Student: What is the target, and where is its binding site?

Tutor: It is a phage gp6-like head-tail connector protein from Burkholderiaceae. The site is mostly helices and neighbouring loops.

Student: Here is the target sequence: MQLFVTVPPSTEAISLEEAKLHLRVDGADDDDEISGFIVAARETAEKELQRPLLLQTCESRGDTFPCGKLRLWKDVTEVTSVAYQDDTGALATLAADQYRLMSGAFLMPVSTWPRGTDVVVTFKCGAFDVSNMPKSIIVWMKIQIGGLYENREASTTNQRFQTPGRFIEGLIERYASPEL

And here is the starting antibody Fv: VH: QVQLQQSDAELVKPGASVKISCKASGYTSPVQVIHWVKQKPEQGLEWIGYININEGNTKYNEKFKGKATLTADKSSSTAYMQLNSLTSEDSAVYFCKMESNDYWGQGTTLTVSS VL: DIVMTQSQKFMSTSLGNRVSVTCKASQNINLALAWFQQKPGQSPKTLIYSINTRDSGVPDRFTGSGSGTDFTLTINNVQSEDLAEYFCQQDYGTTPTFGGGTKLEIK

A model of the two together, with the target as the first chain:
């Protein structure tokens, strides 16, 4: 099963105005670039933590159903659909009462998975919202945004002193997913 | 609304152990990290460690390894801190704290007296 | 461990005045500086994180400034409810550490 983000978070935990305040930027000339750094910082945090930070829609895609556990990702709040092609080639969906969401991370069938191909599980996931994002994660992301902004100007870089996982492991490590 | 409720004050003798609880209510995120902090008037605040209630992983300040043991009950959203081999230096107010919304427990006063 | 030093243990001021609480880190802590307020008999409360970002519900009269190793919490137009102890904290290293605190008395 492969993971795809199909609808990214609608709102970031750090607003453009907050990022500009942190960077001490007054004008709008760099708004698109700074907005890109905000997204990059969140996606990097999600990669380091191996979990979705904010509500987003994902698909878990596979050629066939597995023998048992069907892996999604982490912090899954809702399974929207389980779709597949049946043995006649027709598109089908599995009824919600035929599977269970386990640990916010995978599906188990109630009995057995049906015979089918081109399996697509659509789900929503996210550990936090903009109101309860841990301050340590926000600080970590601001540090990343600052580093990205400094490097955008093609001037002398100080990137060696800001290794995300090494300098600030005390900031976000506690939210990491140890498995999956 | 989120609330952290800690267990009552304890008066104990040197050499004993104590277990302090911190129950979270009203919290809905699938990730719940509880920090423990020690406060003494002369020494201020010291971070003891954290526990991720949902995953069970912990990290300790080196000063408190062997002194403190952090555990949790996921089903009741309760974190526990056990303090072993108590001495008068362990007399303090102990706080639990959830980082995501800056919620602090009310504190648990521990008095170690012979 | 990163040592956080608050050289002023006590400060006394009058209503409406401006007061500044200072904090020094033993090494560069980037943005990972927070300020806490603890009123007598109460749990600590976050005032400021990321050096200068006010937490939700914190009045505009609290401001944070500084960079790297030297940080300041400024309280403008001091009110009677500001009677508290103020702590800085770093969360940059592997072990979070706190300053020794500054007690503000209001006359």
């Amino acid at each position: 099963m492969q993971l795809f983000v199909t609808v990214p978070p609608s709102t970031e935990a750090i607003s453009l105005e907050e990022a500009k305040l942190h960077l001490r930027v007054d004008g709008a000339d760099d708004d698109d670039e700074i907005s890109g750094f905000i997204v990059a910082a969140r996606e990097t945090a999600e990669k380091e933590l191996q979990r979705p930070l904010l509500l987003q829609t994902c698909e878990s895609r596979g050629d066939t159903f597995p023998c048992g556990k069907l892996r999604l990702w982490k912090d899954v709040t809702e399974v929207t659909s389980v779709a597949y092609q049946d043995d006649t080639g027709a598109l089908a969906t599995l009824a919600a009462d035929q599977y269970r969401l386990m640990s916010g991370a995978f599906l188990m069938p109630v009995s057995t998975w049906p015979r089918g191909t081109d399996v697509v599980v659509t789900f929503k996931c996210g550990a936090f919202d903009v109101s309860n994002m841990p301050k340590s994660i926000i600080v970590w992301m601001k540090i990343q945004i600052g580093g990205l902004y400094e490097n955008r100007e093609a001037s002398t870089t100080n990137q060696r002193f800001q290794t995300p996982g090494r300098f600030i492991e005390g900031l976000i490590e506690r939210y990491a997913s140890p498995e999956l | 609304q989120v609330q952290l409720q800690q267990s009552d004050a304890e008066l104990v003798k040197p050499g004993a152990s104590v277990k302090i609880s911190c129950k979270a209510s009203g919290y809905t995120s699938p990730v719940q990290v509880i920090h423990w902090v020690k406060q003494k008037p002369e020494q201020g605040l010291e971070w003891i460690g954290y526990i991720n209630i949902n995953e069970g992983n912990t990290k300790y300040n080196e000063k408190f390894k062997g002194k403190a043991t952090l555990t949790a009950d996921k089903s009741s959203s309760t974190a526990y801190m056990q303090l072993n081999s108590l001495t008068s230096e362990d007399s303090a107010v102990y706080f639990c704290k959830m980082e995501s919304n800056d919620y602090w427990g009310q504190g648990t006063t521990l008095t170690v007296s012979s | 461990d990163i040592v956080m030093t608050q050289s002023q243990k006590f400060m006394s001021t009058s209503l409406g005045n401006r007061v500044s609480v200072t904090c020094k880190a033993s090494q560069n802590i980037n943005l990972a500086l927070a300020w806490f307020q603890q009123k007598p008999g109460q749990s600590p409360k976050t005032l400021i994180y990321s050096i200068n970002t006010r937490d939700s519900g914190v009045p505009d009269r609290f401001t944070g400034s500084g960079s790297g190793t030297d940080f300041t919490l400024t309280i403008n137009n001091v009110q009677s409810e500001d009677l508290a102890e103020y702590f800085c904290q770093q969360d940059y290293g592997t072990t979070p550490t706190f300053g020794g605190g500054t007690k503000l008395e209001i006359k």

Tutor: Numbering is sequential along each chain, and binder residues are marked VH or VL. All structures and binding outcomes here are computed, not measured.

Student: The first round pairs VH p.Glu99Asp and p.Ser100Leu in CDR-H3. The glutamate forms a salt bridge with target Arg174 and hydrogen bonds with Ser136 and Tyr175, and both old residues touch Pro134. True or false: the variant binds less tightly than the start.

Tutor: False; predicted binding is roughly equal, so the start remains the current lead. Aspartate keeps the side-chain bonds but misses the target's Ser136 backbone. Leucine touches Ser136, and neither reaches Pro134. A shorter acid seems adequate in this pairing.

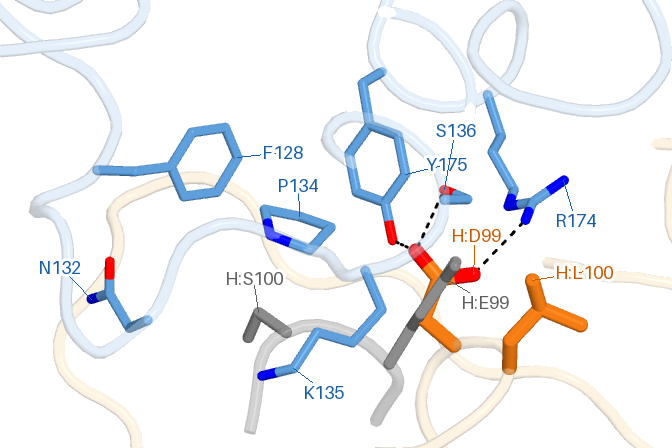
VH p.Glu99Asp and p.Ser100Leu, with old side chains gray, new ones orange, and target residues including Ser136 and Arg174 blue. Dashes in these pictures mark polar contacts in a single prediction; the text follows the consensus of the predictions, so the two can differ.

Student: VH Pro30 in CDR-H1 rests against target Asp75 and Ala127, and VH Ser100 against Pro134. I'm worried VH p.Pro30Tyr with p.Ser100Arg might wreck binding. Should I be?

Tutor: Yes, binding is predicted to worsen greatly. The variant has no reliable placement, so contacts cannot explain why, though either larger side chain might crowd the interface.

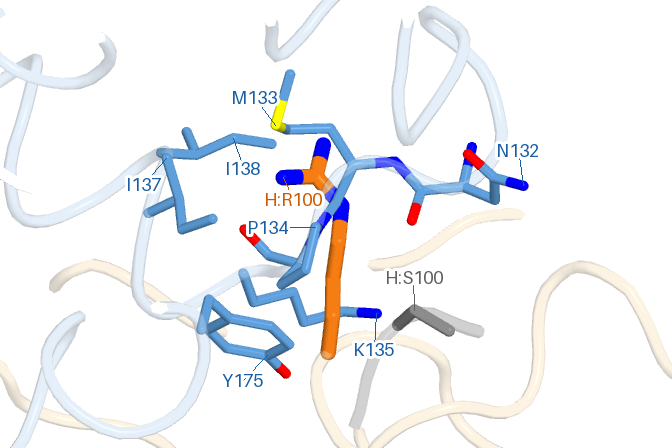
VH p.Ser100Arg overlaid on the earlier pose, near target Asn132, Pro134 and Lys135.

Student: Say we put VL p.Tyr92Phe into CDR-L3, where tyrosine touches target Ile168. Gain, loss, or no real change?

Tutor: No real change is predicted, and it is not kept. The ring now meets target Phe167, while VH Ser100 loses Pro134. The hydroxyl appears dispensable.

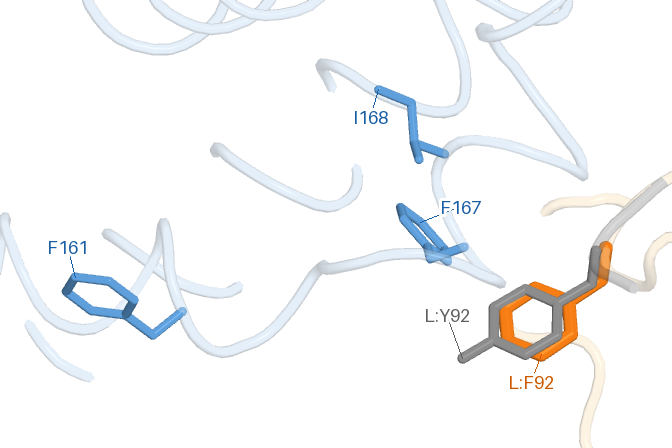
VL p.Tyr92Phe beside target Phe167 and Ile168.

Student: Framework residue VL Tyr49 lies against target Lys135, and VL Thr94 in CDR-L3 grazes Glu169. True or false: VL p.Tyr49Asn with p.Thr94Asp binds less tightly than the current lead.

Tutor: True, far less tightly by prediction, with no trustworthy pose. Losing the ring or placing an acid near target Glu169 could each be responsible.

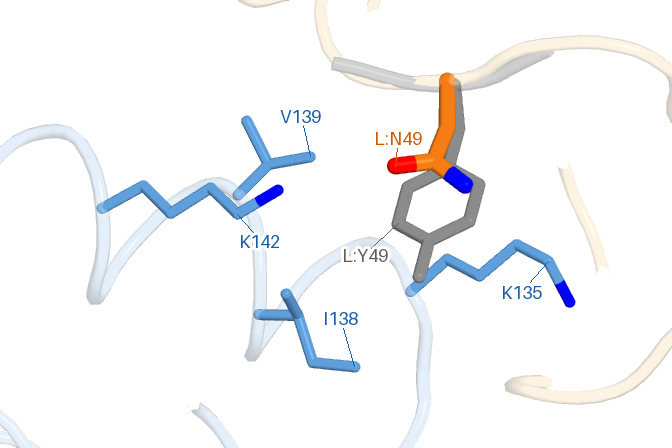
VL p.Tyr49Asn overlaid on the earlier pose, near target Lys135 and Ile138.

Student: VH Val31 in CDR-H1 nestles against target Arg51, Phe128 and Tyr175. Should I worry about VH p.Val31Ile plus VL p.Tyr49Leu, which replaces the ring beside Lys135?

Tutor: Yes, modelled binding drops sharply. Both replacements keep their partners, but VH Ser29 loses its hydrogen bond to target Ala127, and VH Pro30 loses its packing. Isoleucine may displace the loop, or leucine may substitute poorly for the ring.

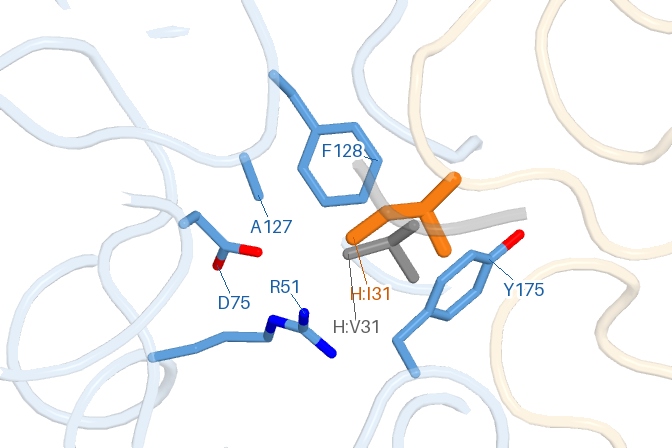
VH p.Val31Ile among target Arg51, Phe128 and Tyr175.

Student: Suppose we combine VH p.Pro30Leu and VL p.Ser50Asp. The proline contacts target Asp75 and Ala127, while the CDR-L2 serine brushes Val139 and Lys142. Gain, loss, or no real change?

Tutor: A large predicted loss. An acid near target Lys142 sounds attractive, but no dependable pose emerges, and the cause stays unresolved.

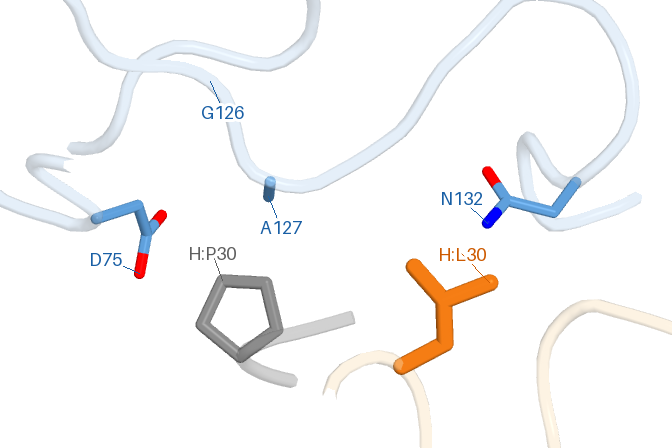
VH p.Pro30Leu overlaid on the earlier pose, near target Asp75 and Ala127.

Student: True or false: VL p.Tyr49Arg alone, replacing the ring against target Lys135, weakens binding.

Tutor: True, predicted binding is far weaker, and the placement is uncertain. This isolates VL position 49. Arginine probably sacrifices aromatic packing along the lysine's carbon chain while bringing two positive charges together.

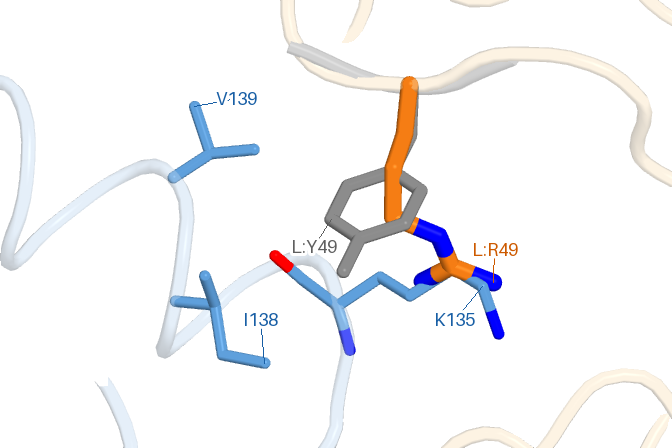
VL p.Tyr49Arg overlaid on the earlier pose, near target Lys135, Ile138 and Val139.

Student: VH Ser29 hydrogen-bonds to the target's Ala127 backbone and touches Phe128, while VH Ser100 touches Pro134. Is VH p.Ser29Phe with p.Ser100Ile cause for worry?

Tutor: Yes, binding is expected to worsen. Both new residues touch target Asn132, and isoleucine also reaches Phe128. However, the Ala127 bond disappears, VH Pro30 leaves Asp75, and VH Glu99 loses the Ser136 backbone. The new packing apparently fails to repay those losses.

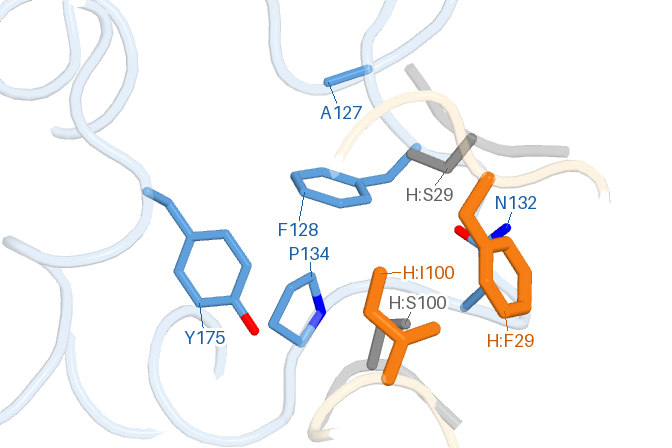
VH p.Ser29Phe and p.Ser100Ile with target Ala127, Phe128 and Asn132.

Student: Say we introduce VH p.Val33Ser in CDR-H1, where valine sits against target Arg174 and Tyr175. Gain, loss, or no real change?

Tutor: A computed loss. Serine retains target Tyr175 but not Arg174, suggesting that valine's nonpolar branches provide useful cover for the arginine.

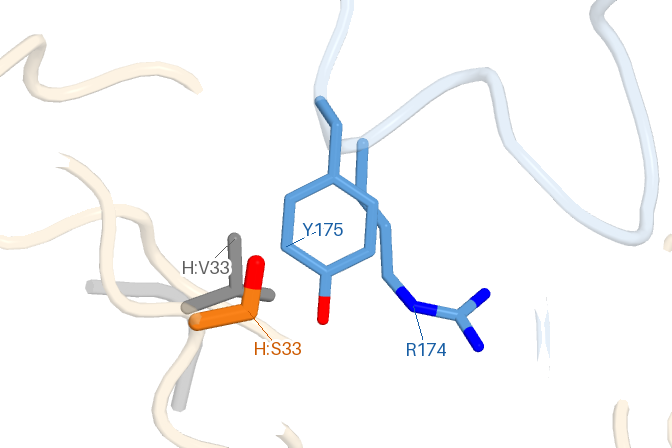
VH p.Val33Ser beside target Arg174 and Tyr175.

Student: VH p.Pro30Thr replaces the proline against target Asp75 and Ala127. True or false: it binds less tightly than the current lead.

Tutor: False; it is predicted to bind more tightly and becomes the current lead. Threonine touches and hydrogen-bonds to target Asp75, and its backbone bonds with that of Ala127. Unlike proline, it offers a hydroxyl and a backbone NH, which likely explains the gain. VH Thr28 also gains a bond to target Asn132, although VH Ser29 and VH Glu99 lose their bonds to the target backbone.

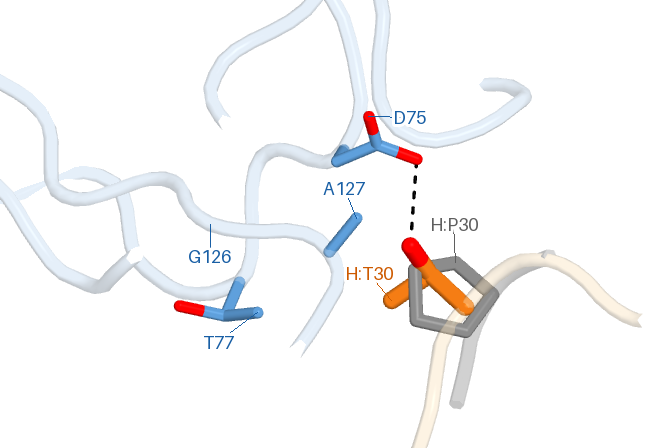
VH p.Pro30Thr beside target Asp75 and Ala127.

Student: VH Asn54 in CDR-H2 has no consistent target contact. I'm worried VH p.Asn54Glu might hurt binding. Should I be?

Tutor: Yes, predicted binding weakens. Glutamate forms a salt bridge with target Arg51 but sits near the negative Asp75. VH Thr30 loses its Asp75 and Ala127 contacts, though VH Ser29 regains its bond. Repulsion and the disturbed loop seem to outweigh the new bridge.

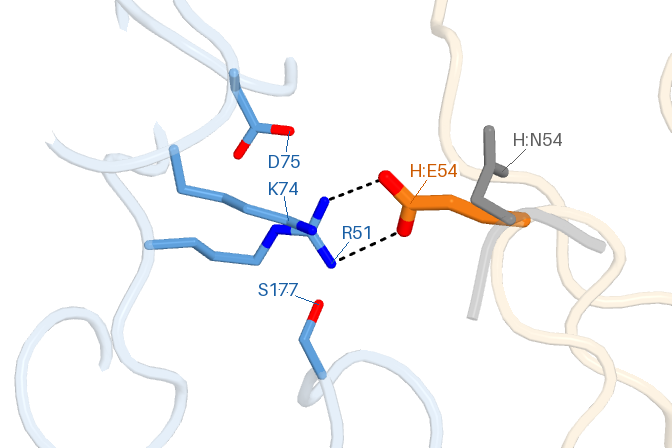
VH p.Asn54Glu near target Arg51, Lys74 and Asp75.

Student: Suppose we pair VH p.Thr30Phe with VL p.Tyr49Glu, changing the threonine bonded to target Asp75 and Ala127 and the ring against Lys135. Gain, loss, or no real change?

Tutor: A steep predicted loss, without a credible pose. Removing either the threonine hydroxyl or the tyrosine ring could contribute.

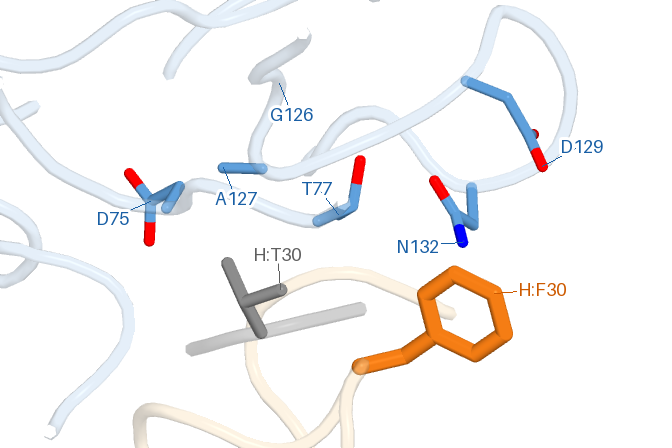
VH p.Thr30Phe overlaid on the earlier pose, near target Asp75 and Ala127.

Student: VL Ala32 in CDR-L1 skims target Val139, and VL Tyr49 still meets Lys135. True or false: VL p.Ala32Val with p.Tyr49Asp binds less tightly.

Tutor: True, much less tightly in the prediction. The binder shifts, and neither new residue holds a steady contact. VH His35 loses target Arg174, and VH Glu99 loses its Ser136 bond. In this pairing, a charge complementary to the lysine seems no substitute for the ring.

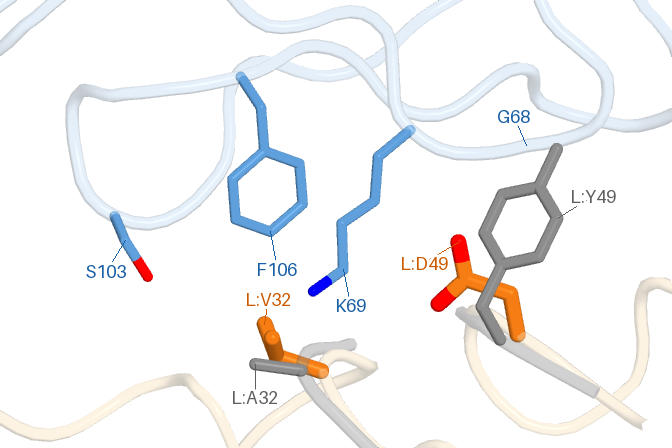
VL p.Ala32Val and p.Tyr49Asp, with the old binder overlaid on the new pose, near target Gly68, Lys69, Ser103 and Phe106.

Student: VH Thr28 bonds to target Asn132, and VH Val33 touches Arg174 and Tyr175. Should VH p.Thr28Lys with p.Val33Leu worry me?

Tutor: Yes, modelled binding declines. Lysine finds no lasting partner. Leucine keeps both contacts, but VH His35 and VH Asn52 lose their hydrogen bonds to target Arg174, VH Thr30 loses Ala127, and VH Glu55 approaches the like-charged Asp75. Leucine may crowd its neighbours, though the lysine could share the blame.

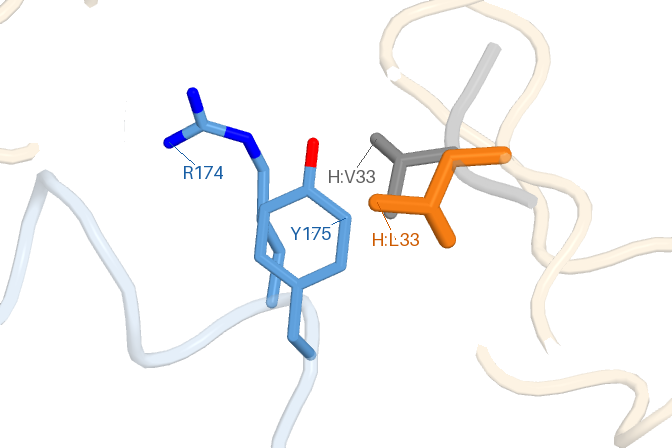
VH p.Val33Leu beside target Arg174 and Tyr175.

Student: Say we make VH p.Glu99Ile and VL p.Ser50Met. The glutamate bonds with target Ser136, Arg174 and Tyr175, while the serine only brushes Val139 and Lys142. Gain, loss, or no real change?

Tutor: A large computed loss. The binder sits differently, with isoleucine on target Arg166 and methionine on Leu171. Losing the acid's polar network plausibly removes an anchor, but methionine's effect cannot be separated.

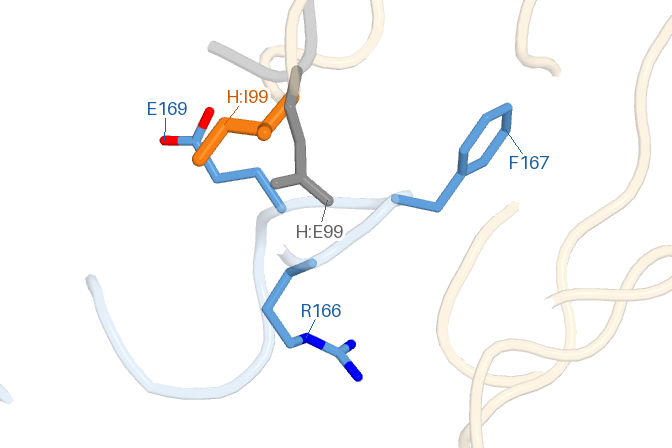
VH p.Glu99Ile, with the old binder overlaid on the new pose, near target Arg166, Phe167 and Glu169.

Student: VH Asn57 in CDR-H2 grazes target Glu173 and Arg174, and VH Ser100 now bonds to the Asn132 backbone. True or false: VH p.Asn57Thr with p.Ser100Val binds less tightly than the current lead.

Tutor: False; predicted binding is tighter, and both mutations are kept. Threonine has no stable contact, while valine fits against target Phe128, Asn132 and Tyr175. VH Asp102 gains a salt bridge with Lys135, and VH Glu99 adds packing against Arg174, although VH Thr28 and VH His35 lose hydrogen bonds. A compact nonpolar group beside two aromatic rings is a plausible reason, but neither mutation is tested alone.

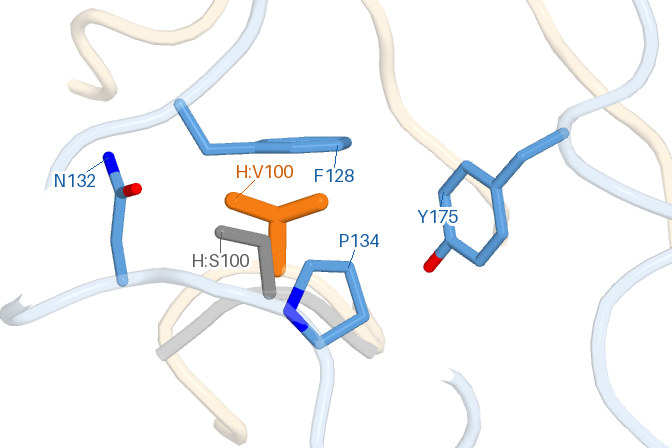
VH p.Ser100Val among target Phe128, Asn132, Pro134 and Tyr175.

Student: Which design is best overall?

Tutor: The one carrying VH p.Pro30Thr, p.Asn57Thr and p.Ser100Val, predicted to bind far better than the start, with a confidently modelled interface: VH: QVQLQQSDAELVKPGASVKISCKASGYTSTVQVIHWVKQKPEQGLEWIGYININEGTTKYNEKFKGKATLTADKSSSTAYMQLNSLTSEDSAVYFCKMEVNDYWGQGTTLTVSS VL: DIVMTQSQKFMSTSLGNRVSVTCKASQNINLALAWFQQKPGQSPKTLIYSINTRDSGVPDRFTGSGSGTDFTLTINNVQSEDLAEYFCQQDYGTTPTFGGGTKLEIK

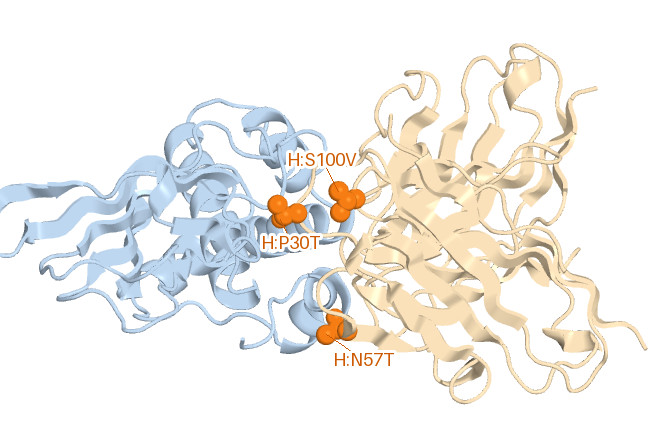
The whole final complex, with the target pale blue, the binder pale orange and side chains that differ from the start as orange spheres.

Student: So what does this target want from a binder?

Tutor: The predictions favor surrounding target Arg174 and Tyr175, with acids at VH 99 and VL 91 for the arginine's charge and valines at VH 31 and 33 for packing. They favor a small hydrogen-bonding residue, threonine, at VH 30 beside target Asp75. Valine suits VH 100, at least alongside VH Thr57, whereas pairs containing larger residues there bring no gain. Target Lys135 is best served by the VL Tyr49 ring, with salt bridges from VL Asp55 and VH Asp102. VL 92 accepts tyrosine or phenylalanine.

The predictions argue against replacing VL Tyr49, shrinking VH Val33 to serine, or adding an acid near target Asp75. Extra bulk in CDR-H1 and a nonpolar residue at VH 99 also look risky, though that evidence comes only from paired mutations.